Engineer: The target is a Macro domain-containing protein from Mycobacteroides.

Target sequence: MSFTVETGDLFAHPAEALAHGVNCQGVTGGLASVMADRYPDAMTQYVILAQQGRITPGSAVFTRNTSRDAGLGRPIIHCASQDQPGPDATEQWLRASLTQGLDLAHKQGIGSVALPLIGGGIGGLDPAVAEQIIREVAEASPVAVTLVLFG

Starting minibinder: NKKKPITKEMVLAILKFLKRLLRALEESDDDDDEELIEIVIDAMSVPIDYLKDEIDFSIDEDDSKKEVIAKLKEFMRQIMKKFNVPFDIDSDN

Analyst: Every structure and every effect of a sequence change here is predicted, not measured.

Engineer: Round one makes L36→E and Y50→Q in the binder's second helix. What happens?

Analyst: The design ranks far lower. L36 lay against target L72, and Y50 covered target I48, Q51 and Q52. The variant has no reliable placement, perhaps because polar replacements give up nonpolar contact.

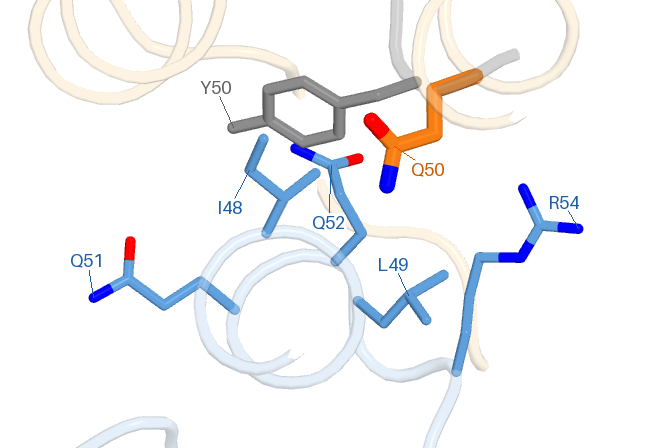
Y50→Q near target I48, Q51 and Q52, with the old side chain gray, the new orange and target residues blue. These views use one predicted model apiece and draw its polar contacts as dashes; the description keeps to bonds found in a majority of the models.

Engineer: What about I14→V and R20→M in the first helix?

Analyst: They are predicted to be severely damaging. Binder I14 met target I48, and R20 formed a salt bridge with target D41. Valine is shorter and methionine uncharged, so either could explain why the binder's position becomes uncertain.

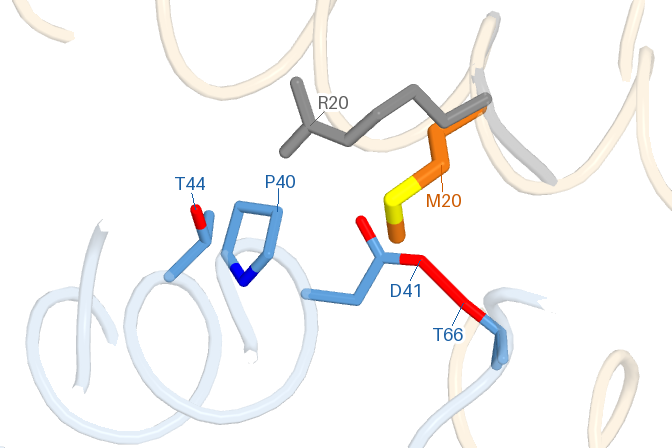
R20→M, laid onto the earlier pose, near target P40, D41 and T44.

Engineer: And K2→E with R20→E?

Analyst: That ranks far lower. Binder position 2, in the opening loop, only skims the target either way. E20 loses the salt bridge and is probably repelled by target D41. Binder K4 also loses its hydrogen bond to target Q25's backbone.

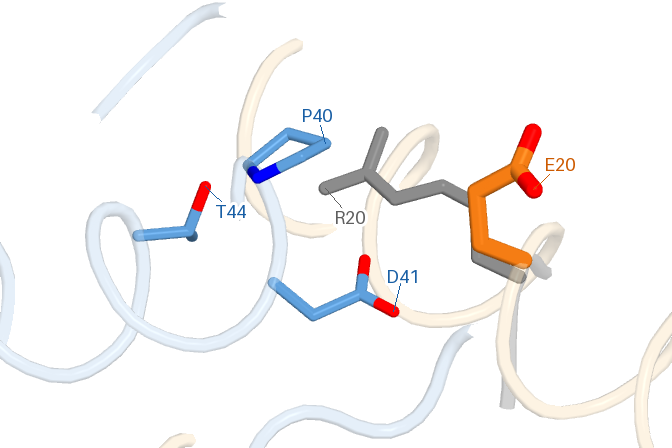
R20→E beside target P40, D41 and T44.

Engineer: How do F17→I and I39→L fare, one in each helix?

Analyst: Far below the start. Binder F17 spanned target D41, T44 and Q45, while the smaller isoleucine misses Q45. L39 keeps its contact with target R64, but binder K4 loses its hydrogen bonds to target Q25.

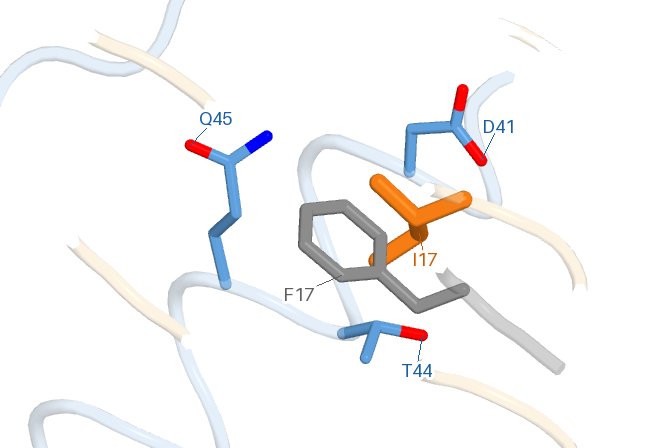
F17→I beside target D41, T44 and Q45.

Engineer: Suppose we take K3→R and F17→W.

Analyst: The prediction is heavily damaging. Binder R3 drops lysine's contact with target Q52. W17 reaches the same residues as phenylalanine, but binder V46 and P47 lose target L49 and I48, respectively. The larger ring may disturb the fit.

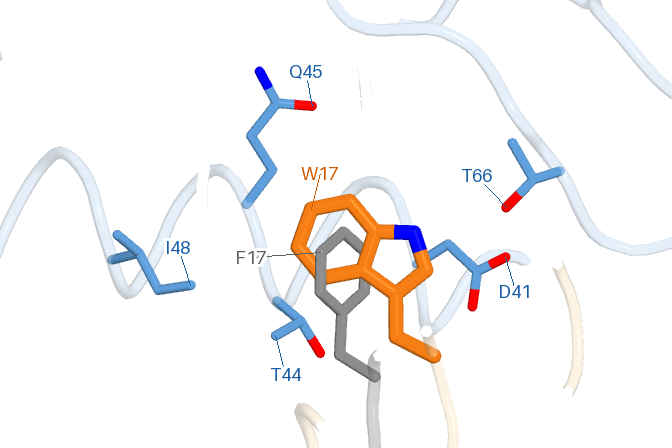
F17→W among target D41, T44, Q45, I48 and T66.

Engineer: What of K3→E and K52→F?

Analyst: The pair ranks much lower. F52, in the binder's second helix, removes a positive charge near target R54 but makes no lasting contact. E3 lets go of target Q52, and neighboring K4 loses its hydrogen bonds to target Q25 and Q51. A loosened loop may outweigh any relief from repulsion.

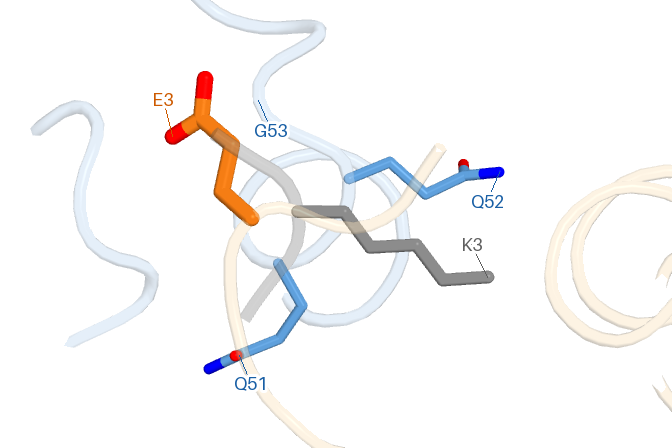
K3→E near target Q51, Q52 and G53.

Engineer: What do V46→E and D49→S do to the second helix?

Analyst: They are predicted to be very damaging. Binder V46 nestled among target Q45, I48 and L49, a largely nonpolar spot likely unsuited to charge. D49's hydrogen bond to target Q52 and salt bridge to R54 disappear with serine. The binder adopts a different pose, putting E46 against target G30 and I122.

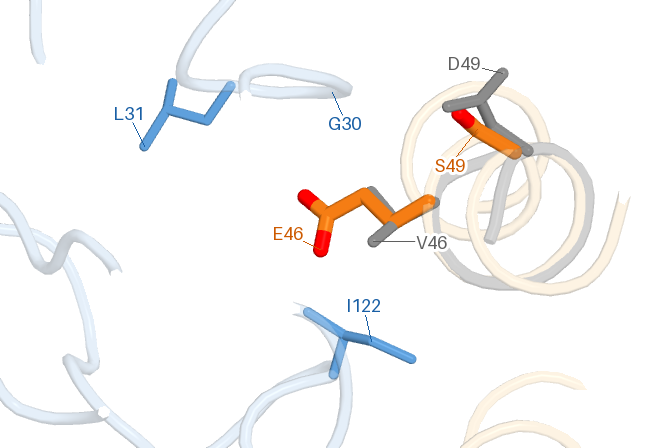
V46→E and D49→S, with the old binder laid onto the new pose, near target G30, L31 and I122.

Engineer: And R20→E paired with D49→G?

Analyst: It ranks far lower. The binder loses its salt bridges to both target D41 and R54, though G49 hydrogen-bonds to target Q52 through its backbone. Every replacement of R20 fares badly, suggesting its charge matters, but each has a companion substitution.

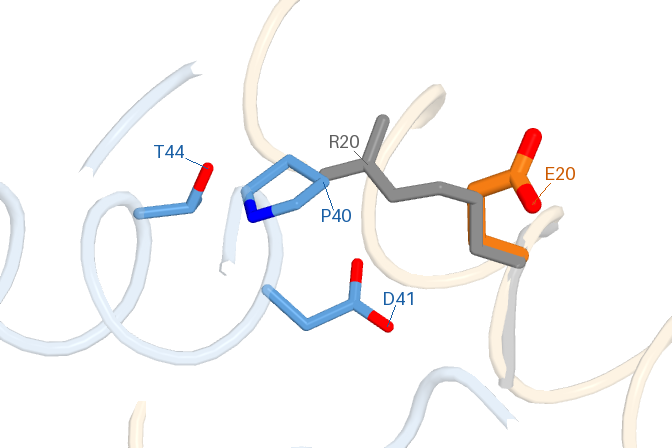
R20→E near target P40, D41 and T44.

Engineer: How about L21→S and A24→H in the first helix?

Analyst: The design ranks plainly lower. Binder S21 replaces leucine's nonpolar contact with target T66 by a hydrogen bond. H24 bonds to the backbone of target T66 and R68, which alanine only grazed. These gains may not repay the binder's loss of K3's contact with target Q52 and K4's bond to target Q25's backbone.

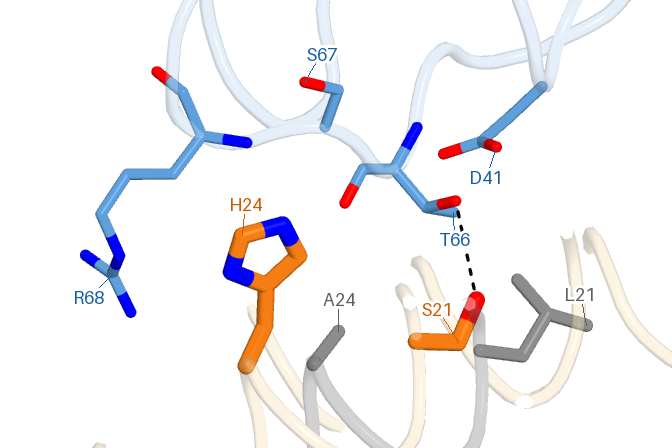
L21→S and A24→H near target D41, T66, S67 and R68.

Engineer: What about A13→F and L21→Q in that helix?

Analyst: They are predicted to be clearly advantageous, and both carry forward as the current lead. Binder F13 covers target T44 and V47, where alanine scarcely reached T44. Q21 hydrogen-bonds to both target D41 and T66, and R20 gains a bond to target T44. Added surface and better polar pairing could both contribute.

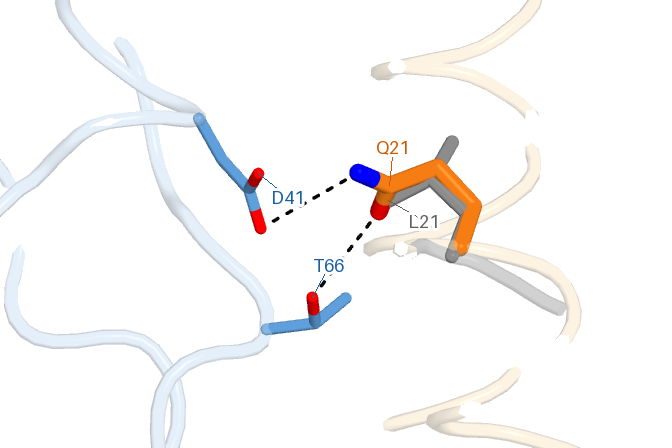
L21→Q beside target D41 and T66.

Engineer: On that design, what do M10→I and I14→K give?

Analyst: A far lower rank. In the first helix, M10 lay across target V47, I48 and Q51, and I14 met I48. No dependable pose emerges, plausibly because isoleucine lacks methionine's reach or lysine brings charge to a hydrophobic patch.

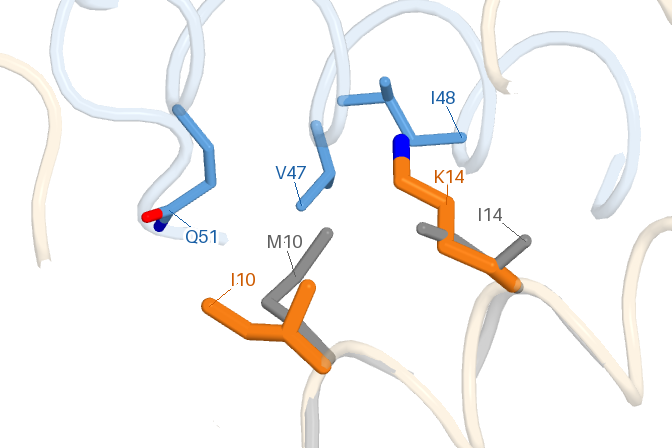
M10→I and I14→K, laid onto the earlier pose, near target V47, I48 and Q51.

Engineer: And F17→R with P47→A?

Analyst: These are predicted to be severely damaging. The binder gives up its ring over target D41, T44 and Q45, and proline's contact with target I48. Arginine might in principle pair with D41, but the pose is too uncertain to tell.

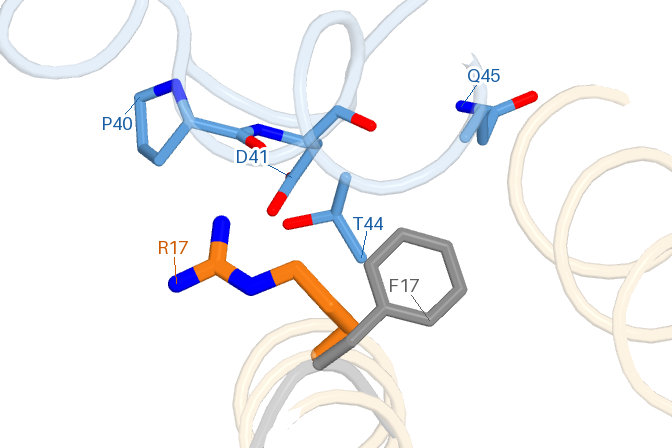
F17→R, laid onto the earlier pose, near target P40, D41, T44 and Q45.

Engineer: Where do K4→L and Q21→N land?

Analyst: Plainly below the current lead. Binder L4 keeps its backbone bond to target Q51 but loses lysine's bonds to target Q25. N21 still bonds to target T66 but misses D41, as serine did, suggesting that bridging both takes glutamine's length.

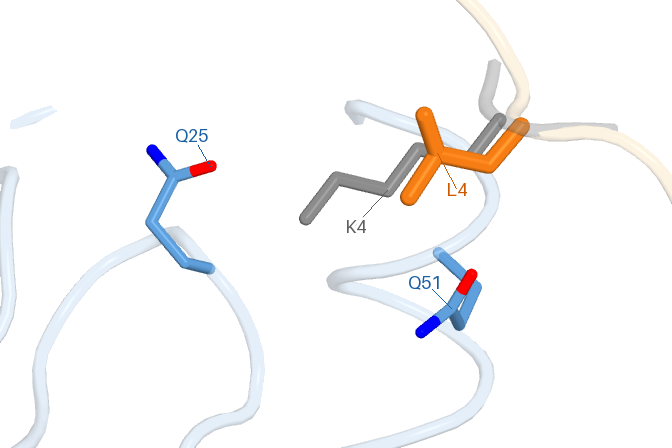
K4→L beside target Q25 and Q51.

Engineer: What about F13→H and E35→Y?

Analyst: They are predicted to be tolerated, ranking about level, and the current lead stands. Binder H13 trades phenylalanine's contact with target T44 and V47 for a hydrogen bond to T44. In the second helix, Y35 reaches target L72 and G73, where glutamate had no stable contact. Both may be neutral, or they may cancel.

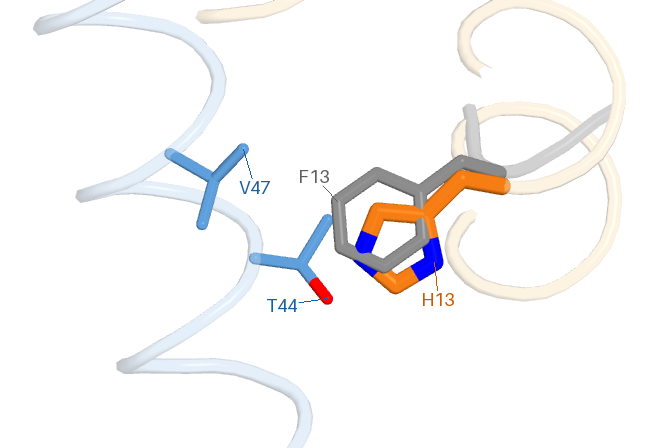
F13→H beside target T44 and V47.

Engineer: And I37→L with A43→G, in the second helix?

Analyst: The design ranks clearly higher and becomes the current lead, keeping both. Binder position 37 has no persistent target contact with either side chain, and position 43 only brushes target Q45 before and after. The contacts don't explain the gain.

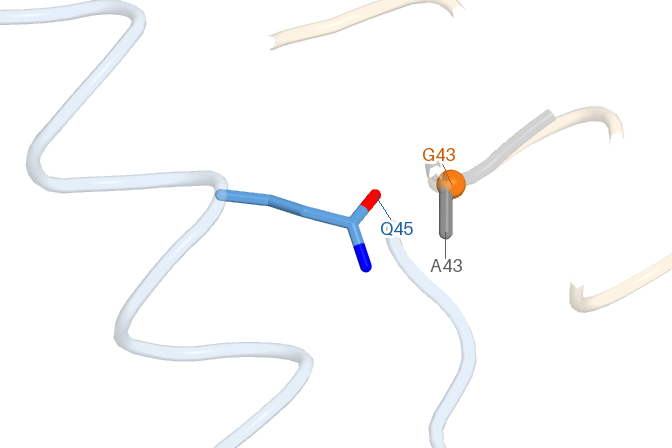
A43→G near target Q45.

Engineer: What happens with A24→S and Y50→E?

Analyst: It ranks far lower. Binder S24 adds a hydrogen bond to target T66. E50 still touches target I48 and Q52 but loses Q51, while binder M10 and P47 lose target V47 and I48, respectively. As with Y50→Q, losing the ring may undermine this patch.

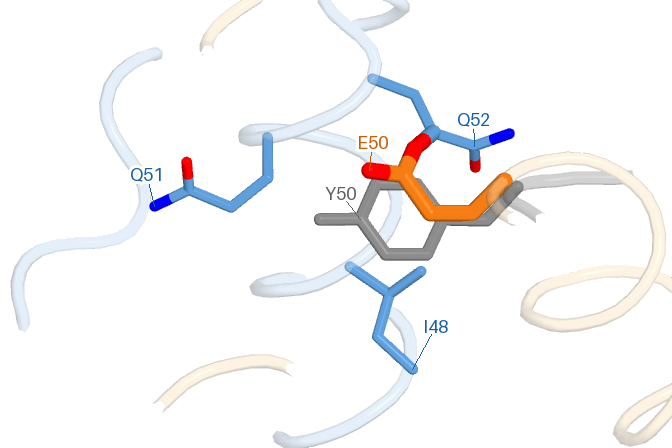
Y50→E beside target I48, Q51 and Q52.

Engineer: Which design is best overall?

Analyst: The one carrying A13→F, L21→Q, I37→L and A43→G. It ranks far above the start, with a confidently predicted interface.

Final sequence: NKKKPITKEMVLFILKFLKRQLRALEESDDDDDEELLEIVIDGMSVPIDYLKDEIDFSIDEDDSKKEVIAKLKEFMRQIMKKFNVPFDIDSDN

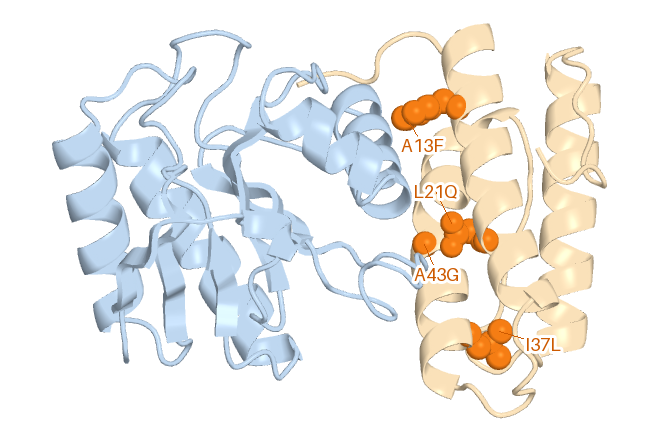
The final complex, with the target pale blue, the binder pale orange and side chains that differ from the start as orange spheres.

Engineer: What does this target want from a binder?

Analyst: Substitutions came in pairs, so individual roles are inferred. The predictions favor hydrophobic cover for the target helix from T44 to L49, supplied by binder M10, I14, V46 and P47 and the rings of F13, F17 and Y50. Binder L36 and I39 add nonpolar contact around target L72.

Around that, they favor matched charges: binder R20 with target D41, D49 with target R54, and E38 and D42 with target R64. Binder Q21 bridges target D41 and T66, while K3 and K4 hold the opening loop against target Q52, Q25 and Q51.

They disfavor charge in the hydrophobic patch, an acid facing target D41, and replacing binder F17 or Y50. Extra hydrogen bonds near target T66 appear not to compensate when established contacts are lost.